Reading a Binder's Contacts on a Phage Head-Tail Connector

The target is a head-tail connector protein from Clostridium, or possibly one domain of it. Proteins of this family help join the head of a bacteriophage to its tail. The site is built mostly from helices, with a few loop residues at its edges, and it mixes greasy side chains with many acidic ones.

The binder is a 75-residue helical miniprotein. Structures and outcomes alike are computed: each verdict on binding comes from scoring a predicted complex, and nothing here has been measured.

Target sequence: MNVANLITVNEAKEWLNLDYDEDNFTFLMQVAYDAVVDSIDNIEEKLKSAKFKRKLKLCVLNTLVNMHDDKGVSTDKKEQYKYINQSMMLQLQYGTYSETDA

Starting binder: SKKYSLAENLALAQNIVILYKAYQNKEYREILEEVLEKRAGKTPKEFFEDILEMGMSKFAKKIKTVTDEVLKKLQ

Computed backbone of the complex, before any changes:
């Protein structure tokens, strides 16, 4: 449940080019993480896989971007983020993961 | 009790960002405090802590209702 084990605050800030202070950004990072992992089955077993964690990290970062989209942001960009997340979610939900993955 | 999809959780998360940004703005914070007291009987800090502890899907209706009302007052 702790996003700090997956993504550092500095990585997320560089990804988003945001100037939130660290305490506030940690909250939003945790919300993004929970949004993704709360929709995934068998998360505790999957988190033992390095392959799963790499895919999860990208999905959480994309979700963090999507959370900061204002109403009125380009429809094309919004649809692109939606599509990328759907593909990544299928991989996270139905992919094969083991503790020995690298 | 039903598990929410990422799309459903994303919509909640987008509303949470709006509320969190309102909380960070001195002018808008008072509006957020008023709406949350009225609709949930909570301070913004308590509401955000509940979301993290109990899960955003448990507060889905309140998150949406509070967000809609805050946005109306900001327009």
């Amino acid at each position: 449940m702790n996003v700090a084990n997956l993504i550092t605050v500095n990585e997320a800030k560089e990804w988003l080019n945001l100037d939130y202070d660290e305490d506030n950004f940690t909250f939003l990072m945790q919300v993004a993480y929970d949004a993704v992992v709360d929709s995934i089955d068998n998360i505790e077993e999957k988190l033992k896989s390095a392959k799963f964690k790499r895919k999860l990290k990208l999905c959480v970062l994309n979700t963090l971007v999507n959370m900061h989209d204002d109403k009125g942001v380009s429809t094309d960009k919004k649809e692109q983020y939606k599509y990328i997340n759907q593909s990544m979610m299928l991989q996270l939900q139905y992919g094969t993961y083991s503790e020995t993955d690298a | 009790s039903k598990k929410y999809s990422l799309a459903e959780n994303l919509a909640l998360a987008q509303n949470i960002v709006i509320l969190y940004k309102a909380y960070q703005n001195k002018e808008y914070r008072e509006i957020l405090e008023e709406v949350l007291e009225k609709r949930a009987g909570k301070t913004p800090k308590e509401f955000f802590e509940d979301i993290l502890e109990m899960g955003m899907s448990k507060f889905a209706k309140k998150i949406k209702t509070v967000t809609d009302e805050v946005l109306k007052k900001l327009q």

On the target, Phe27, Leu28, Val31, Ala35, Val36, Met67 and Met89 supply greasy surface, while Asp19, Asp21, Asp34, Asp38, Asp41 and Asp69 supply negative charge. The binder's first helix covers most of this, helped by Phe48, Leu52 and Met56 from later helices and by Lys3 near the start of the chain. Each round makes one or two replacements in the baseline, the best design so far. A replacement is carried forward only if the prediction improves.

Round 1 tries Lys21→Gln, on the binder's first helix. It is predicted to weaken binding, so the baseline keeps Lys21. The lysine is only marginally in reach of the target's Tyr20 and His68, whereas the glutamine hydrogen-bonds to Tyr20. Against that gain, the binder's Leu6 loses its contact with Ala35. The swap also removes a positive charge near an acidic surface, which may cost something.

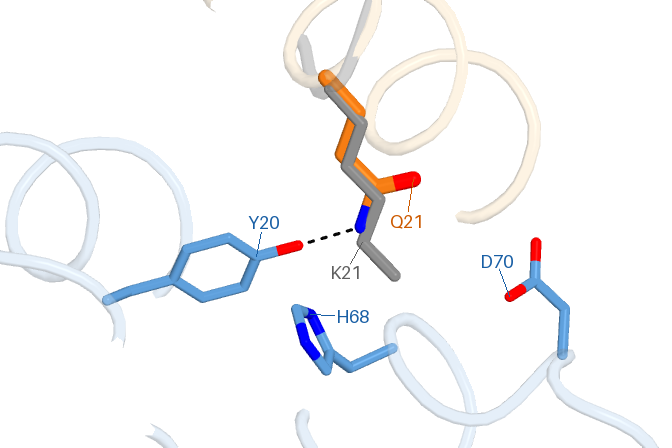
Close-up of Lys21→Gln, with the old side chain gray, the new one orange, and target residues Tyr20, His68 and Asp70 blue. Each close-up shows one of several predicted models, with close polar atoms joined by dashes; a bond that most other predictions lack is treated as absent in the text.

Round 2 is Gln14→Leu. Predicted binding weakens greatly, and the baseline stands. Gln14 rests against the target's Met67 and hydrogen-bonds to the backbone of Asn66. Leucine cannot make that hydrogen bond, a likely part of the loss, though its predicted position is too uncertain to read contacts from.

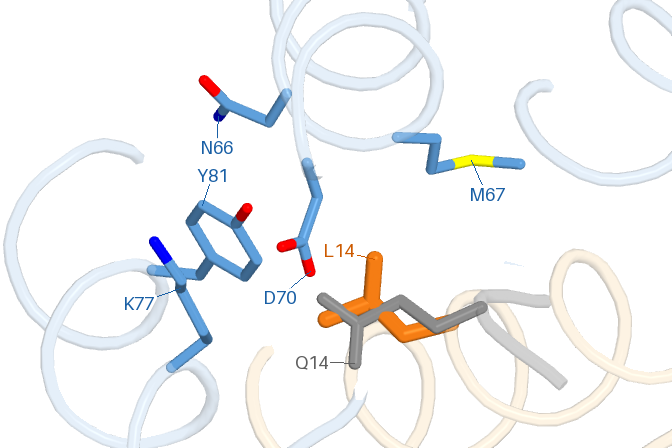
Close-up of Gln14→Leu, with target residues Asn66, Met67, Asp70, Lys77 and Tyr81.

Round 3 pairs Leu6→Tyr with Asn9→Lys. Together they are predicted to weaken binding, and neither is kept. Leu6 sits against the target's Ala35, Val36 and Met89. Tyr6 keeps Met89 and gains hydrogen bonds to Thr63 and Asn85, but leaves Ala35 and Val36. Asn9 hydrogen-bonds to the backbone of Ala35, and Lys9 only touches that residue. Nothing here separates the two effects.

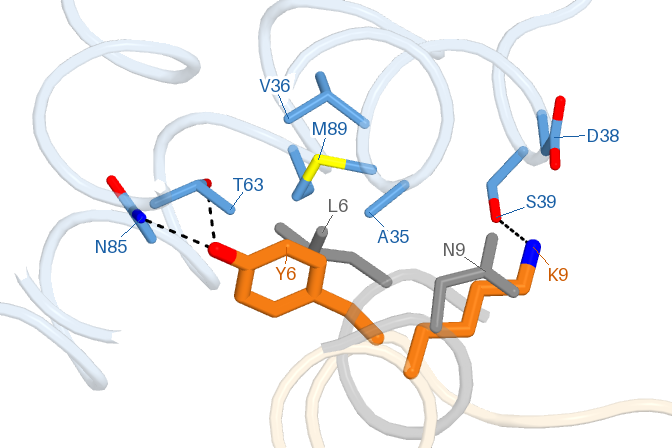
Close-up of Leu6→Tyr and Asn9→Lys, with target residues Ala35, Val36, Asp38, Ser39, Thr63, Asn85 and Met89.

Round 4 returns to the same position with Leu6→Met. This too is expected to bind less well, so Leu6 stays. Methionine holds on to Val36 and Met89 and picks up Thr63, but gives up Ala35. Nearby, the binder's Leu10 loses its contacts with Asn66 and Met67, so the weaker prediction may reflect a poorer fit along the helix.

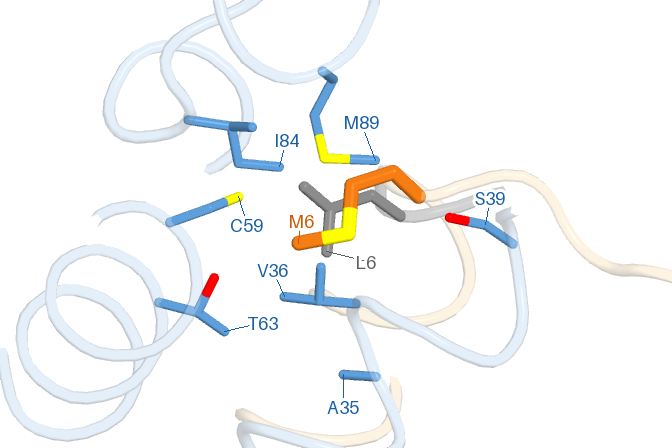
Close-up of Leu6→Met, with target residues Ala35, Val36, Ser39, Cys59, Thr63, Ile84 and Met89.

Round 5 is Lys21→Met. The model predicts a large loss of binding, and the baseline is unchanged. Methionine is close to lysine in length but has no charge and is far less at home near water and acidic groups, which may be why it suits this spot poorly. Its placement is not reliable enough to say what it touches.

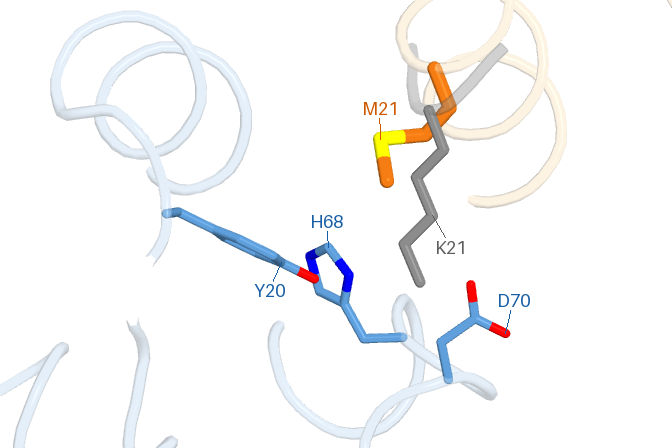
Close-up of Lys21→Met, with target residues Tyr20, His68 and Asp70.

Round 6 is Asn9→Gln, which adds one carbon to the side chain and keeps the amide. Binding is predicted to fall sharply, and Asn9 remains. Asparagine's hydrogen bond to the backbone of the target's Ala35 may depend on its shorter length. That is only an inference, because the glutamine is not placed with confidence.

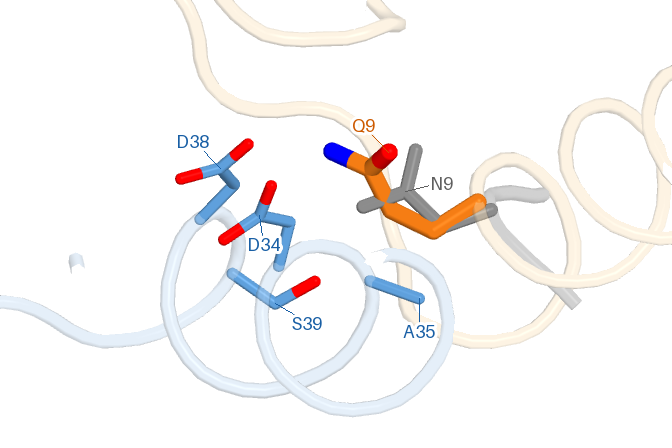
Close-up of Asn9→Gln, with target residues Asp34, Ala35, Asp38 and Ser39.

Round 7 puts another greasy side chain at position 14, Gln14→Met. Predicted binding weakens, and the glutamine stays. Like leucine, methionine cannot replace the hydrogen bond to the backbone of Asn66. Its own contacts are again too uncertain to describe.

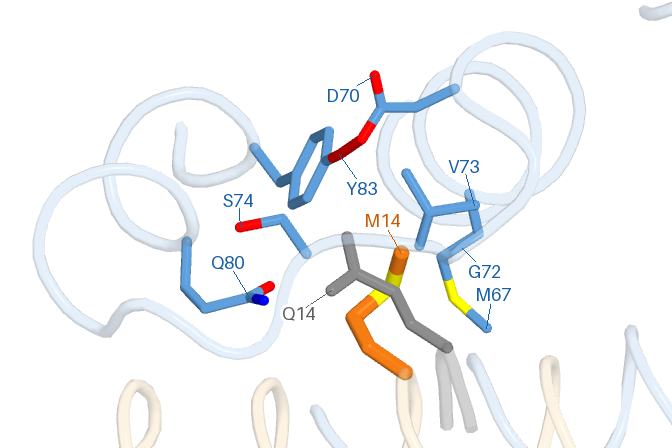
Close-up of Gln14→Met, with target residues Met67, Asp70, Gly72, Val73, Ser74, Gln80 and Tyr83.

Round 8 is Leu10→Phe. It is predicted to weaken binding by a wide margin, so Leu10 is retained. The leucine lies against the target's Asn66 and Met67. A phenyl ring is bulkier and may not fit there, but its modelled position is unreliable.

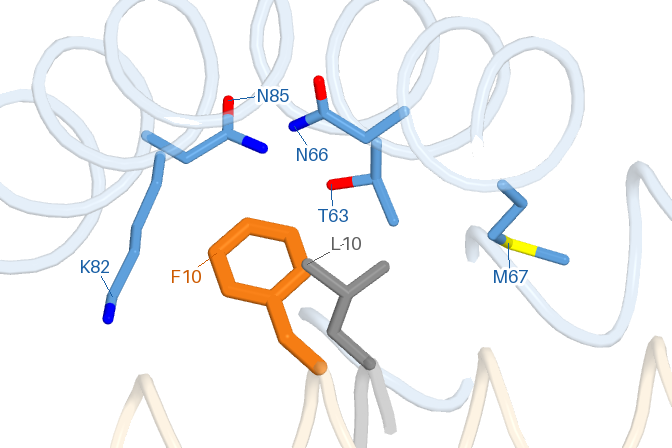
Close-up of Leu10→Phe, with target residues Thr63, Asn66, Met67, Lys82 and Asn85.

Round 9 is Tyr20→Val, in the binder's first helix. It is predicted to strengthen binding and joins the baseline. The old tyrosine hydrogen-bonds to the target's Asn24 and touches Asn24, Phe27 and Leu28. Valine gives up the hydrogen bond, keeps those three contacts and adds the target's own Tyr20. The binder's Gln24 also gains a hydrogen bond to the backbone of Asp19. A smaller, greasy side chain seems to suit this patch.

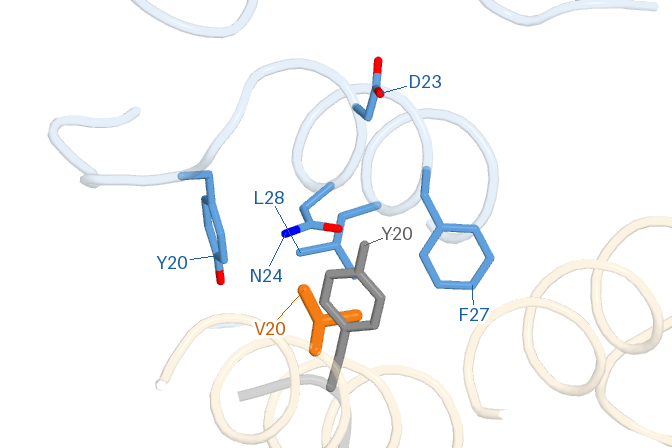
Close-up of Tyr20→Val, with target residues Tyr20, Asp23, Asn24, Phe27 and Leu28.

Round 10 is Gln14→Arg. Predicted binding is about the same, and the baseline does not move. Arginine keeps both the hydrogen bond to the backbone of Asn66 and the contact with Met67, which may be why nothing is lost. It also forms a salt bridge with Asp69, and the contacts do not show why this brings no predicted gain.

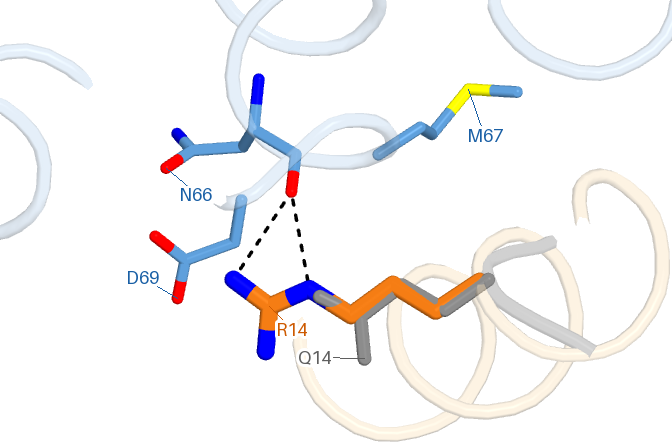
Close-up of Gln14→Arg, with target residues Asn66, Met67 and Asp69.

Round 11 is Gln24→Pro. The computed effect is a large loss, and Gln24 stays. In the baseline its side chain hydrogen-bonds to Asn24 and to the backbone of Asp19 and Asp21 on the target. Proline can make none of these bonds and tends to break a helix, so a loss is unsurprising, even though its pose is not dependable.

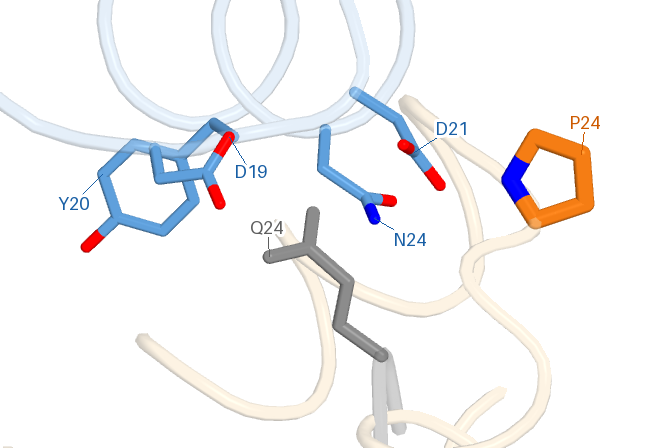
Close-up of Gln24→Pro, the variant laid onto the earlier design's pose, with target residues Asp19, Tyr20, Asp21 and Asn24.

Round 12 combines Leu6→Phe with Lys21→Gln. The pair is predicted to strengthen binding, and both enter the baseline. Phe6 keeps all of leucine's contacts, with Ala35, Val36 and Met89, and extends to Thr63 and Asn85. Gln21 gains a hydrogen bond to the target's Tyr20. The broader reach of the aromatic ring may help, but the credit cannot be divided. Lys21→Gln alone was predicted to weaken binding, though that was when the binder still had Tyr20 next door.

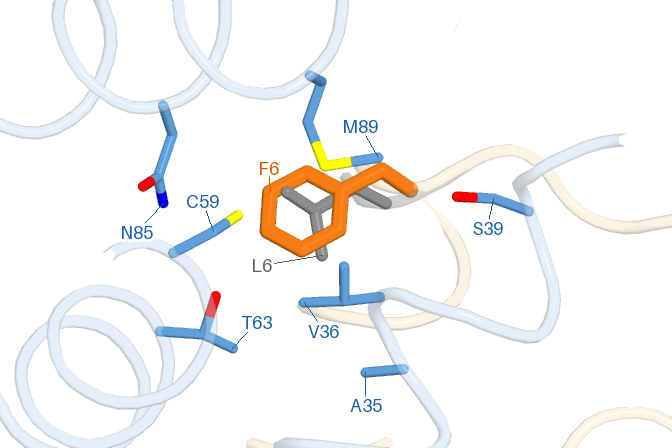
Close-up of Leu6→Phe, with target residues Ala35, Val36, Ser39, Cys59, Thr63, Asn85 and Met89.

Round 13 is Glu33→Lys, on the second helix. Binding is again predicted to strengthen, and Lys33 is carried forward. Neither side chain has a lasting contact with the target, so contacts do not explain the gain. Swapping negative for positive charge opposite an acid-rich surface may help at a distance.

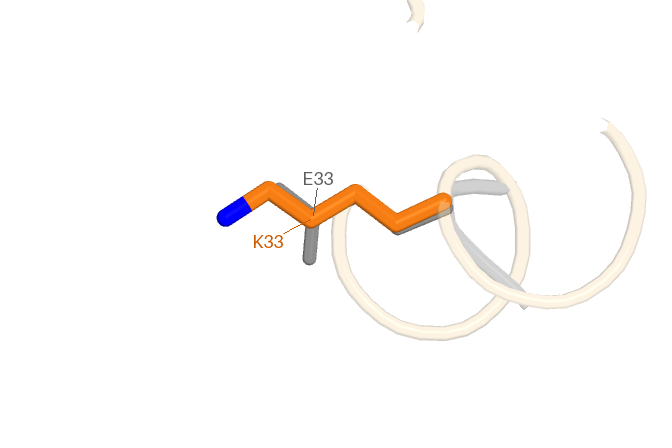
Close-up of Glu33→Lys, where no target residue is close enough to be drawn.

Round 14 makes Asn9→Ser and Gln24→His together. Binding is predicted to drop heavily, and both are dropped. The originals each hydrogen-bond to the target's backbone, Asn9 at Ala35 and Gln24 at Asp19 and Asp21. Neither new side chain is placed reliably, and the pair cannot be untangled.

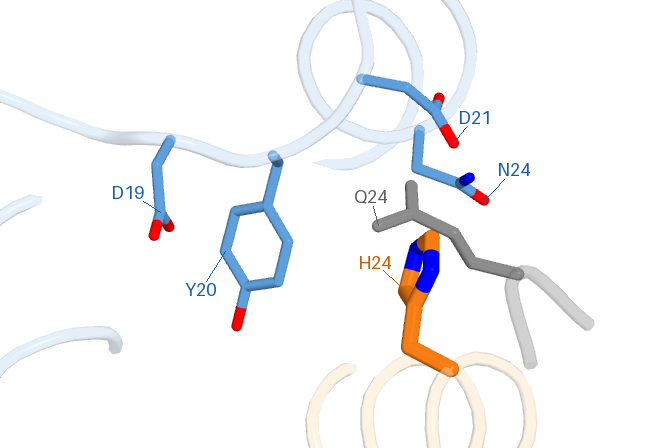
Close-up of Gln24→His, with target residues Asp19, Tyr20, Asp21 and Asn24.

Round 15 is Leu52→Glu, on the third helix. The prediction is weaker binding, so Leu52 stays. Glutamate still touches the same target residues, Phe27 and Gln30, and the binder's Ile51 even gains contact with Phe27. The likely problem is character, since a negative charge is a poor partner for an aromatic ring.

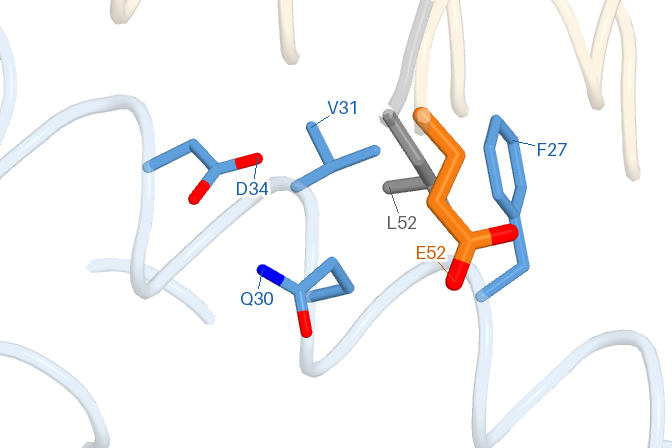
Close-up of Leu52→Glu, with target residues Phe27, Gln30, Val31 and Asp34.

Round 16 tests Gln14→Leu again, now in the improved baseline. The predicted loss is large once more, and Gln14 remains. This time the leucine is placed clearly: it touches Met67 but lacks the hydrogen bond to the backbone of Asn66. The binder's Leu10 also loses Met67. The missing polar contact is again the likeliest reason.

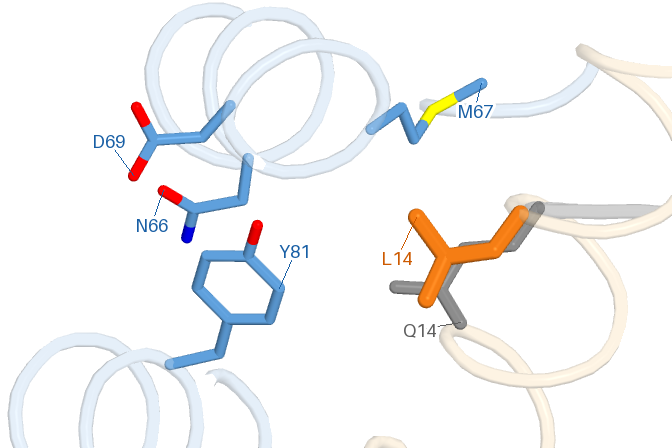
Close-up of Gln14→Leu in the later baseline, with target residues Asn66, Met67, Asp69 and Tyr81.

Round 17 joins Leu10→Ile and Gln24→Lys. Together they are predicted to weaken binding severely, and neither is adopted. Ile10 leaves Asn66 and Met67 and touches only Thr63. Lys24 keeps its hydrogen bond to the backbone of Asp19 and its contact with the target's Tyr20, but loses Asp21 and Asn24. Both sites lose contacts, so the blame cannot be assigned.

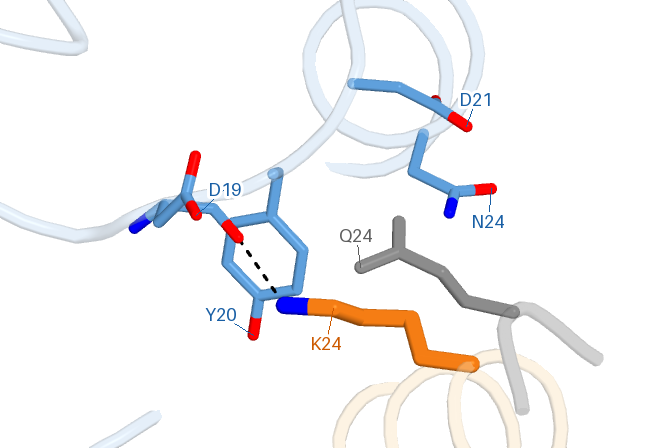
Close-up of Gln24→Lys, with target residues Asp19, Tyr20, Asp21 and Asn24.

Round 18 is Val20→Ser. A large predicted loss follows, and Val20 is kept. Serine hydrogen-bonds to Asn24 but no longer covers Phe27 or Leu28. A small polar side chain is probably a poor match for that greasy pair.

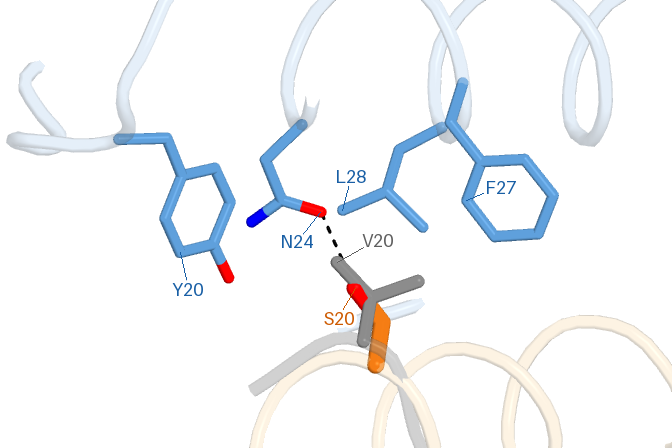
Close-up of Val20→Ser, with target residues Tyr20, Asn24, Phe27 and Leu28.

Round 19 is Gln21→Ser. It too is predicted to weaken binding greatly, leaving Gln21 in place. The glutamine hydrogen-bonds to the target's Tyr20 and rests against it, while the serine hardly meets it, probably because it is too short.

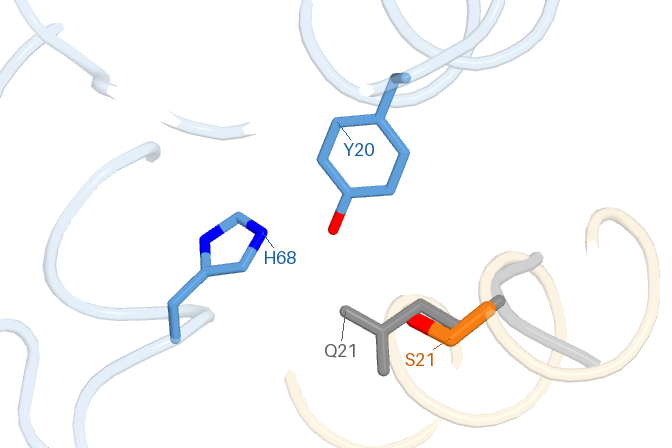
Close-up of Gln21→Ser, with target residues Tyr20 and His68.

The best design overall is therefore the baseline set in round 13. It carries Leu6→Phe, Tyr20→Val, Lys21→Gln and Glu33→Lys, and is predicted to bind far more strongly than the starting design.

Final binder: SKKYSFAENLALAQNIVILVQAYQNKEYREILKEVLEKRAGKTPKEFFEDILEMGMSKFAKKIKTVTDEVLKKLQ

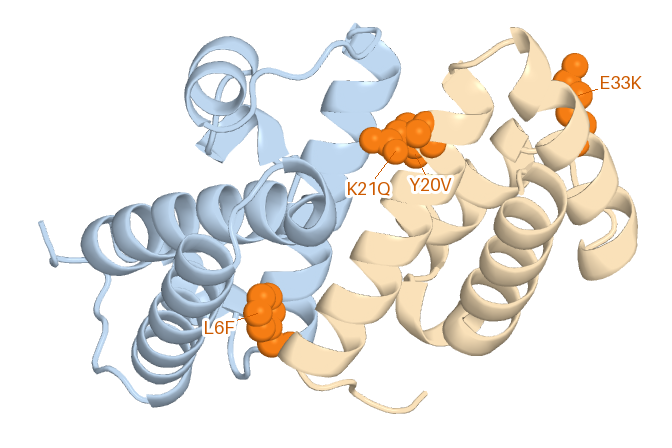
The whole final complex, target in pale blue and binder in pale orange, with the side chains that differ from the start shown as orange spheres.

What does this target want from a binder? The predictions favor a first helix that alternates greasy and polar contacts. Position 20 wants a compact greasy side chain against Phe27 and Leu28: valine is favored over both tyrosine and serine. Position 6 also wants a greasy one, and phenylalanine looks best, though it was tested only alongside Lys21→Gln. Leucine is the safest choice at position 10, where phenylalanine does badly and isoleucine fails in a pair. At position 52, leucine is favored over a negative charge.

The polar positions need side chains that can hydrogen-bond. Position 14 accepts glutamine or arginine, but not leucine or methionine. Asparagine at position 9 and glutamine at position 24 look hard to replace, although some of their alternatives were tried only in pairs. Position 21 depends on its surroundings: glutamine lost to lysine at first, yet belongs to the best design, where serine is far worse. Away from the contacts, position 33 favors lysine over glutamate.

The things to avoid are greasy side chains where the target's backbone offers a hydrogen bond, proline within the first helix, and negative charge against Phe27. A new hydrogen bond or salt bridge is no guarantee of a better prediction, especially if it costs a good greasy contact.